# Fitting a helical minibinder to a bacterial PPC domain

How can a small helical protein grip a surface where charged side chains lie among nonpolar ones? Covering a nonpolar group is generally favorable, but taking water away from a charge is costly unless a partner replaces it. This is the problem posed by the target, a bacterial PPC domain-containing protein.

Target sequence: MKSKKFGDKIVVRIDKGEDVLSILKKVCEDNSIRAGTVQGIGALSKAEIGLIDLKTKQYKTRKLEGIYEVTSLLGNITIMNDEVRLHIHITLSDDDCNTMGGHLFMGEVGVTCEVIITEMDADIGRKLDAELGVNLLDF

The 79-residue starting binder: SREELARLKADLSGSRGYYAQNERELAAAQEALRTGKSKSDRVEARARIMRLKEPLEDVGQLVAELERMVAQLERELAQ

Backbone model:
């Protein structure tokens, strides 16, 4: 991977074979990012995406293999339990231009992934809502 | 109400099961990392471990909160 900071923004190039979330978490930690936004495009060769089931409070996930275009990678950065917490949703297109998306759990880069992190000077956390079974933004 | 208690107990039971499933998957990923023969196998195992950490933390906190809520509601209904 390669990254460089330009003002309140960090440009990240994630290389083939690297995991999107692992790299972005490391970049946030190395730059002491406590709050911000994430946006990107690229290509994945493997992904696990999902959505919350509100009845069970569990994620239903789907594993994808093969080359997928990342047409949208959007998320936010918060601190929870003194650790960086990334919340990222992704939209992927296959070679027939069918699209699918969801919460990103894991994504191996297939060609390259290009991400911009925008740092916010803010204290934004997360707090559990037991009825929904999710950690809501806390500010 | 007794209906709310039943709902909380069902949520708790489901969340405990989900926690146990993720614990088993984490143990399997950790074993794969320990016994991985190639760099590719070890990279995949590390990604799997990373993928499982946050769900385990989150579900563990949810289980603890549901346990507290069940206990509190049981005390209230016993009065």
């Amino acid at each position: 991977m390669k990254s460089k900071k330009f003002g309140d923004k960090i440009v990240v190039r994630i290389d083939k074979g690297e995991d999107v979330l692992s790299i972005l978490k490391k970049v946030c930690e190395d730059n002491s990012i406590r709050a911000g936004t994430v946006q990107g495009i690229g290509a994945l060769s493997k992904a696990e995406i999902g959505l919350i089931d509100l009845k069970t409070k569990q994620y239903k996930t789907r594993k994808l293999e093969g080359i997928y275009e990342v047409t949208s990678l959007l998320g936010n950065i918060t601190i929870m339990n003194d650790e960086v917490r990334l919340h990222i949703h992704i939209t992927l297109s296959d070679d027939d231009c069918n699209t699918m998306g969801g919460h990103l759990f894991m994504g191996e880069v297939g060609v390259t992934c290009e991400v911009i992190i925008t740092e916010m000077d803010a204290d934004i956390g997360r707090k559990l809502d037991a009825e929904l079974g999710v950690n809501l933004l806390d500010f | 109400s007794r209906e709310e208690l039943a709902r909380l107990k069902a949520d708790l039971s489901g969340s405990r099961g989900y926690y146990a499933q993720n614990e088993r998957e984490l143990a399997a990923a950790q074993e794969a990392l320990r016994t991985g023969k190639s760099k590719s196998d070890r990279v995949e195992a590390r990604a799997r471990i990373m993928r499982l950490k946050e769900p385990l933390e989150d579900v563990g906190q949810l289980v603890a909160e549901l346990e507290r809520m069940v206990a509190q509601l049981e005390r209230e209904l016993a009065q």

Every structure and binding effect described here comes from computation rather than measurement. Each round mutates the incumbent, the best design so far, and is judged against it. Only improvements are carried forward.

## Round 1

Problem: What does L62F, in the binder's second helix, do?

Solution: Predicted binding is essentially unchanged. Like leucine, phenylalanine rests against target L128, A130 and G133. It also reaches target K57, and binder Q61 meets target L128, without evident benefit.

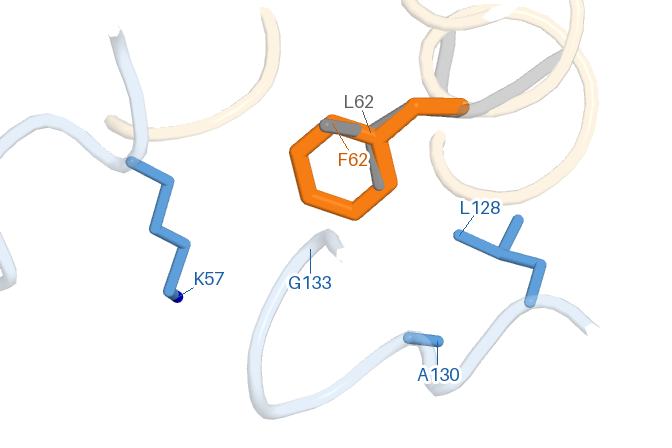
L62F beside target K57, L128, A130 and G133, with the old side chain gray, the new one orange and target residues blue. Each close-up shows one of several predicted models, with close polar atoms joined by dashes; the description keeps to bonds found in a majority of the models.

## Round 2

Problem: How does Y18N/E54L, with one mutation in each helix, fare?

Solution: Predicted affinity decreases. Binder Y18 originally lies against target Q58, and binder E54 forms a salt bridge with target R85. The mutant cannot be placed reliably, so its contacts are unknown, and neither mutation can be blamed alone.

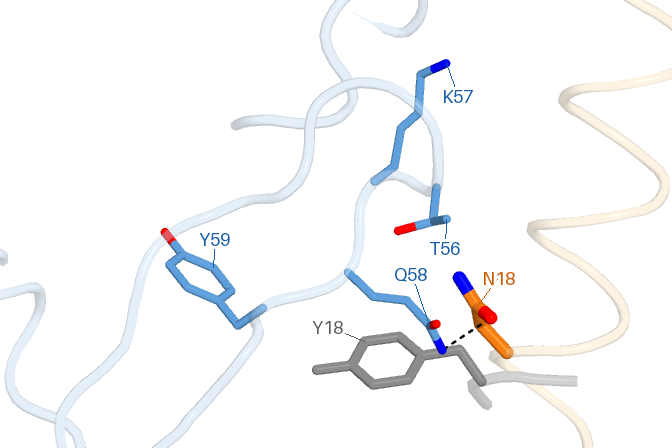
Y18N with target T56, K57, Q58 and Y59.

## Round 3

Problem: Does R48K, exchanging positive side chains in helix 2, matter?

Solution: Predicted binding stays about level. Lysine loses arginine's salt bridge to target E48 and remains near the like charge of target K63. That bridge appears dispensable.

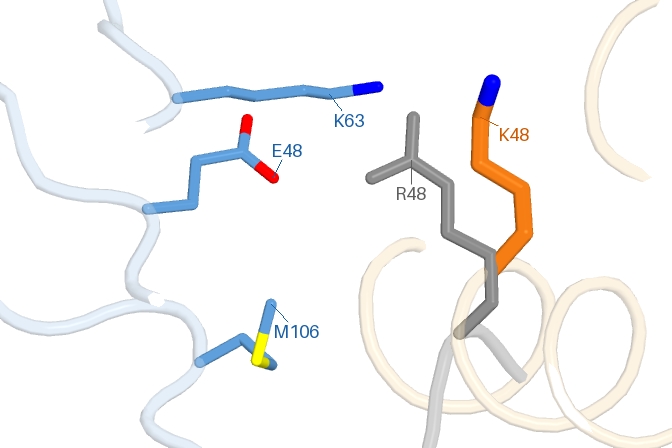
R48K with target E48, K63 and M106.

## Round 4

Problem: What happens when R48M/R51S removes two positive charges from helix 2?

Solution: Predicted binding is improved, and both mutations enter the incumbent. Both arginines give up salt bridges to target E48. Binder M48 now lies against target K63, while S51 hydrogen-bonds to target E48 but loses arginine's packing against target F105. Binder A47 and E54 gain contacts with target M106 and H103, respectively. Relief of repulsion near K63 may contribute, but the mutations are not tested separately.

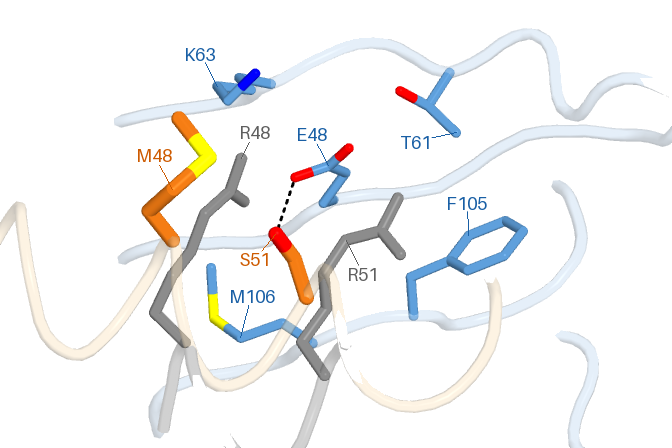
R48M/R51S with target E48, T61, K63, F105 and M106.

## Round 5

Problem: What follows from G14E in helix 1?

Solution: Predicted binding is reduced. Glycine only grazes target Q58, whereas glutamate leans on target T56. The contacts do not explain the loss, though partly burying an unpaired charge could be costly.

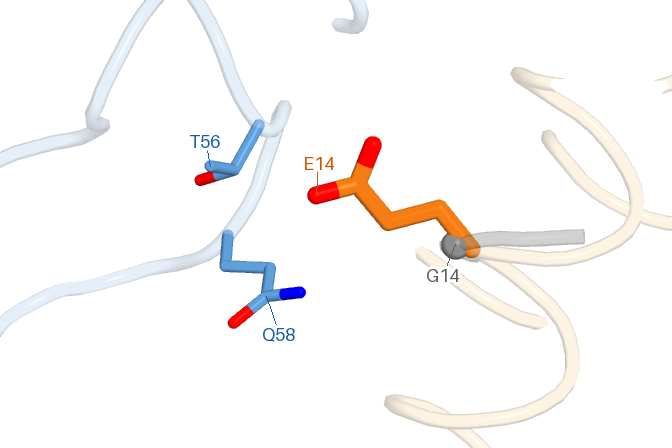
G14E with target T56 and Q58.

## Round 6

Problem: How does Y18F/A47L, making both helices more hydrophobic, perform?

Solution: Predicted affinity decreases. Phenylalanine keeps contact with target Q58 but lacks the hydroxyl that, in this incumbent, hydrogen-bonds to the backbone of target Y59. Binder L47 touches target E108 as well as M106. Elsewhere, binder E57 gains a hydrogen bond to target N81, and binder S51 loses packing against target E48. The missing hydroxyl is a plausible cause, though not an isolated one.

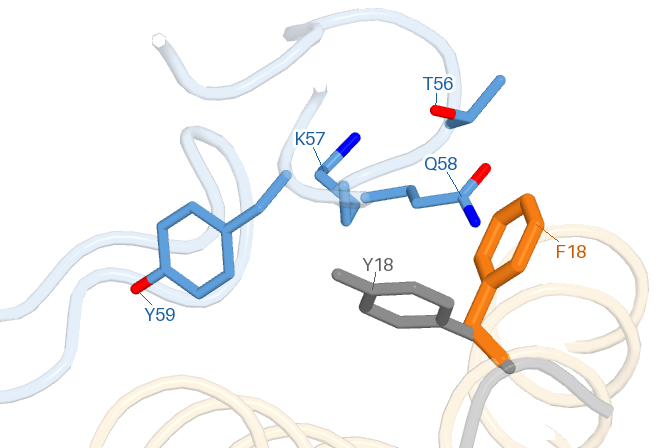
Y18F with target T56, K57, Q58 and Y59.

## Round 7

Problem: What is the effect of L62Y in helix 2?

Solution: The mutation reduces predicted binding. Tyrosine keeps leucine's target neighbors, K57, L128, A130 and G133, but binder D11 loses its salt bridge to K57 and binder M48 leaves target K63. Since phenylalanine is tolerated in the starting design, the hydroxyl or these indirect changes may matter more than ring size.

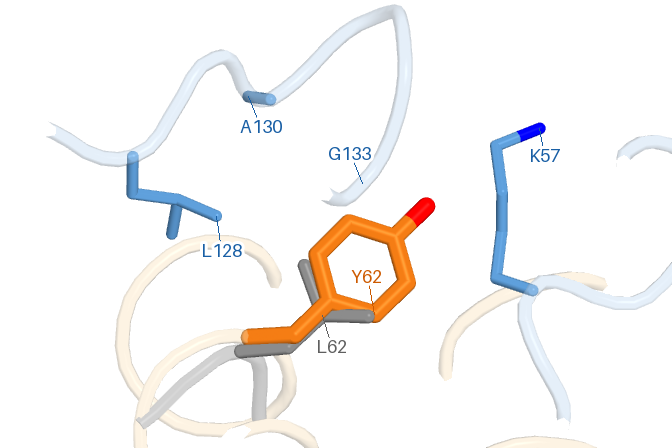
L62Y with target K57, L128, A130 and G133.

## Round 8

Problem: How does the design respond to Y18P in helix 1?

Solution: Predicted affinity falls. Proline still touches target Q58, but the hydrogen bond to target Y59 disappears, as does binder M48's contact with target K63. Proline may also strain the helix.

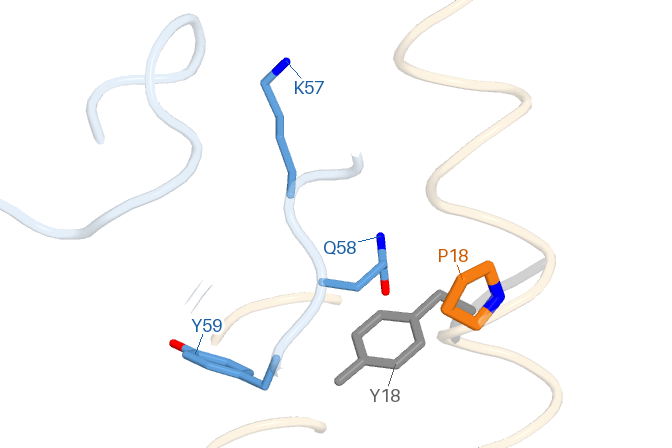
Y18P with target K57, Q58 and Y59.

## Round 9

Problem: What comes of E65M, late in helix 2?

Solution: There is no clear change in predicted binding. Methionine retains glutamate's contact with target L128 and adds target A130, suggesting that neither charge nor extra packing counts for much here.

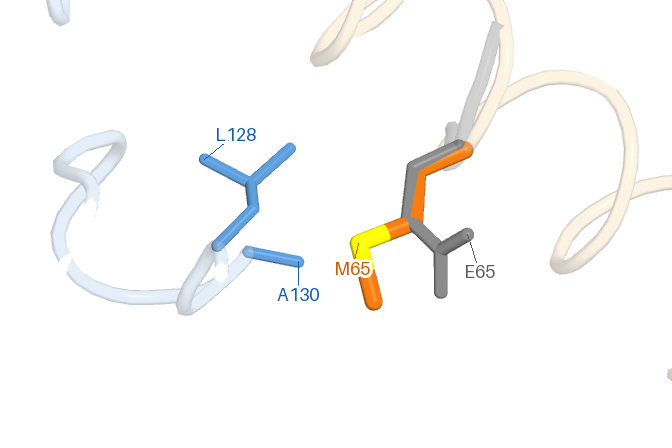
E65M with target L128 and A130.

## Round 10

Problem: What does P55R do within helix 2?

Solution: Predicted affinity increases, and R55 joins the incumbent. Proline touches target Y59 and F105; arginine keeps only F105, and the binder shifts. Binder S40 gains hydrogen bonds to target K46 and E108, and binder E44 pairs with K46. Binder M48 and S51 release target K63 and E48, respectively. Replacing proline may let the helix settle better, so the gain need not reflect arginine's charge.

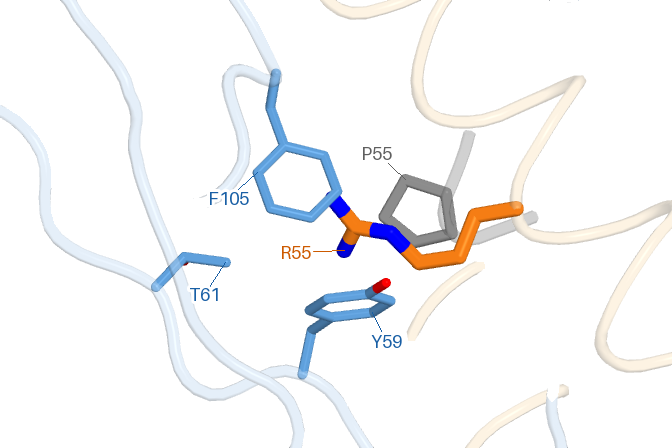
P55R with target Y59, T61 and F105.

## Round 11

Problem: What if M48K puts a positive charge back at this helix 2 position?

Solution: Predicted binding is effectively unchanged. Methionine's packing against target E48 and M106 is lost, and lysine sits near target K63. This tolerance argues against repulsion being decisive here, at least in the shifted arrangement.

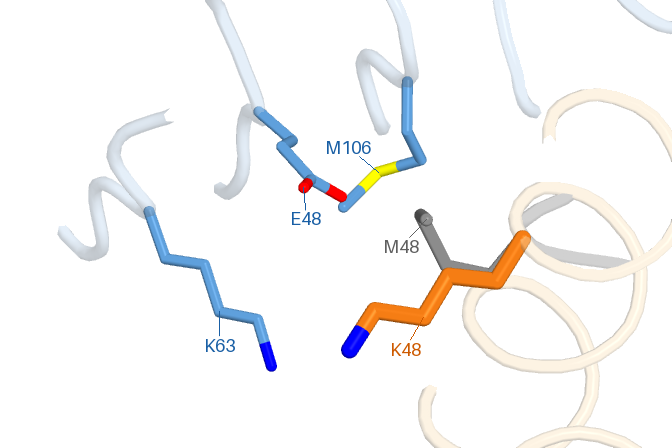
M48K with target E48, K63 and M106.

## Round 12

Problem: How does Y18R, a different hydrogen-bond donor in helix 1, compare?

Solution: It lowers predicted affinity. Arginine still lies against target Q58 but bonds to the backbone of target K57 instead of Y59. Tyrosine's rigid ring and particular partner seem to matter more than simply having a donor.

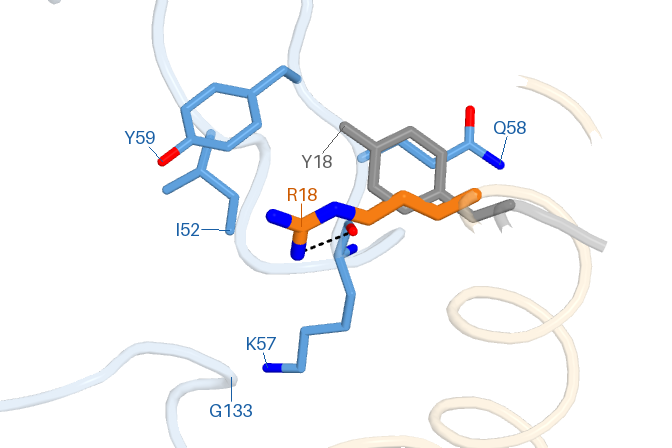
Y18R with target I52, K57, Q58, Y59 and G133.

## Round 13

Problem: What results from A47M/S51A in helix 2?

Solution: Predicted binding is reduced. Methionine adds target E108 to alanine's contacts with target D19 and M106, while binder position 51 only brushes target F105 either way. Binder S40 loses its hydrogen bond to E108, and binder M48 leaves target E48. Crowding by M47 is possible, but its effect cannot be separated from that of S51A.

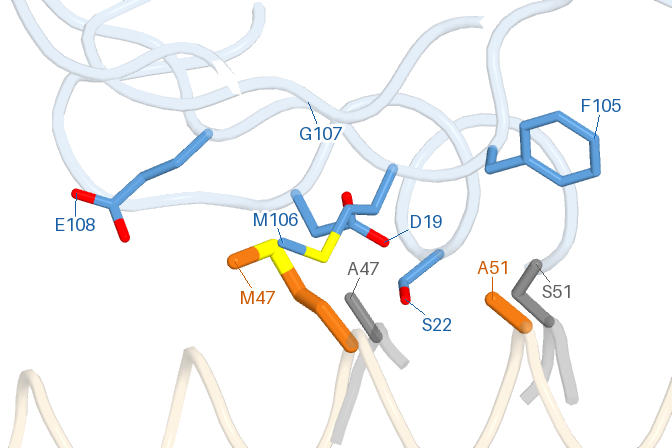
A47M/S51A with target D19, S22, F105, M106, G107 and E108.

## Round 14

Problem: Where does E54G, in helix 2, leave the design?

Solution: Predicted affinity decreases. Glutamate lies along target R85 and pairs with its charge, whereas glycine makes no lasting contact. Binder E57 also loses its bridge to R85, and binder M48 leaves target M106. Lost charge pairing and a more flexible helix could both contribute.

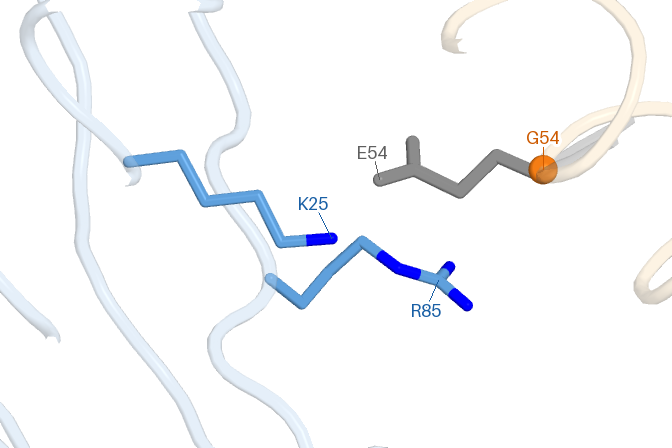
E54G with target K25 and R85.

## Round 15

Problem: What happens when D11Y exchanges a charge for a ring in helix 1?

Solution: Predicted binding improves, and Y11 is kept. Aspartate's salt bridge to target K57 gives way to packing against K57 and target A130, plus a hydrogen bond to the A130 backbone. Lysine's long hydrocarbon stem can support a ring, and these contacts apparently outweigh the ion pair.

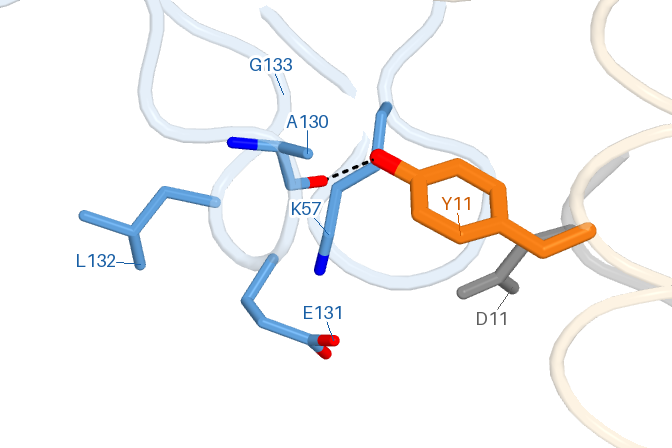
D11Y with target K57, A130, E131, L132 and G133.

## Round 16

Problem: How does E44L/R55F, replacing two charges in helix 2, turn out?

Solution: Predicted affinity decreases sharply. Leucine touches target K46, M106 and E108 but cannot keep glutamate's salt bridge to K46. Phenylalanine meets target Y59 instead of F105. Binder S40 and D41 also lose their bonds to K46, and binder V43 leaves E108. Disruption of this polar network may explain the drop, though either mutation could be responsible.

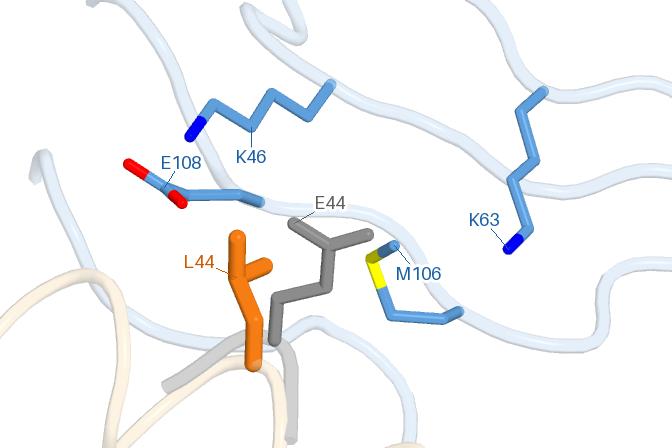
E44L with target K46, K63, M106 and E108.

## What this target wants

The best design carries D11Y/R48M/R51S/P55R. Its predicted binding is greatly improved over the start, and its interface is modelled with confidence.

Final sequence: SREELARLKAYLSGSRGYYAQNERELAAAQEALRTGKSKSDRVEARAMIMSLKERLEDVGQLVAELERMVAQLERELAQ

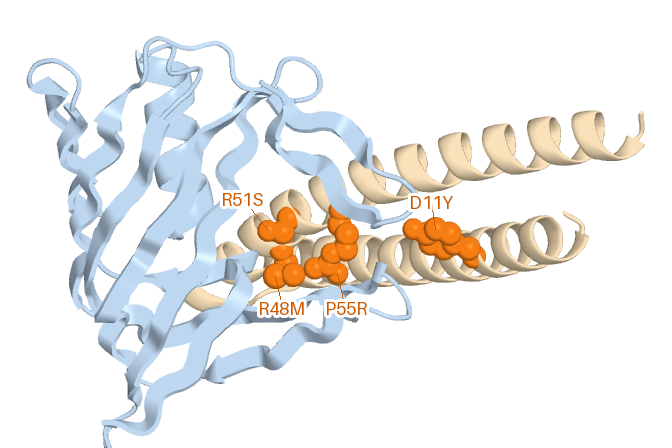
The final complex, with the target pale blue, the binder pale orange and side chains that differ from the start as orange spheres.

In helix 1, the predictions favor tyrosines at binder positions 11 and 18, each combining packing with a hydrogen bond to the target backbone. In helix 2, they favor acidic partners for positive target residues: binder D41 and E44, helped by S40, at target K46, and binder E54, E57 and D58 around target R85.

Between these clusters, the favored binder has small A47 and S51 against target M106 and F105, and arginine rather than proline at 55. Leucine suffices at binder position 62, while 48 and 65 tolerate both methionine and the charged residues tried.

The predictions discourage replacing binder Y18, stripping the acidic clusters, or introducing glutamate at 14 or tyrosine at 62. Bulk at 47 also looks unfavorable, although that evidence, like the evidence at 44, comes only from paired mutations.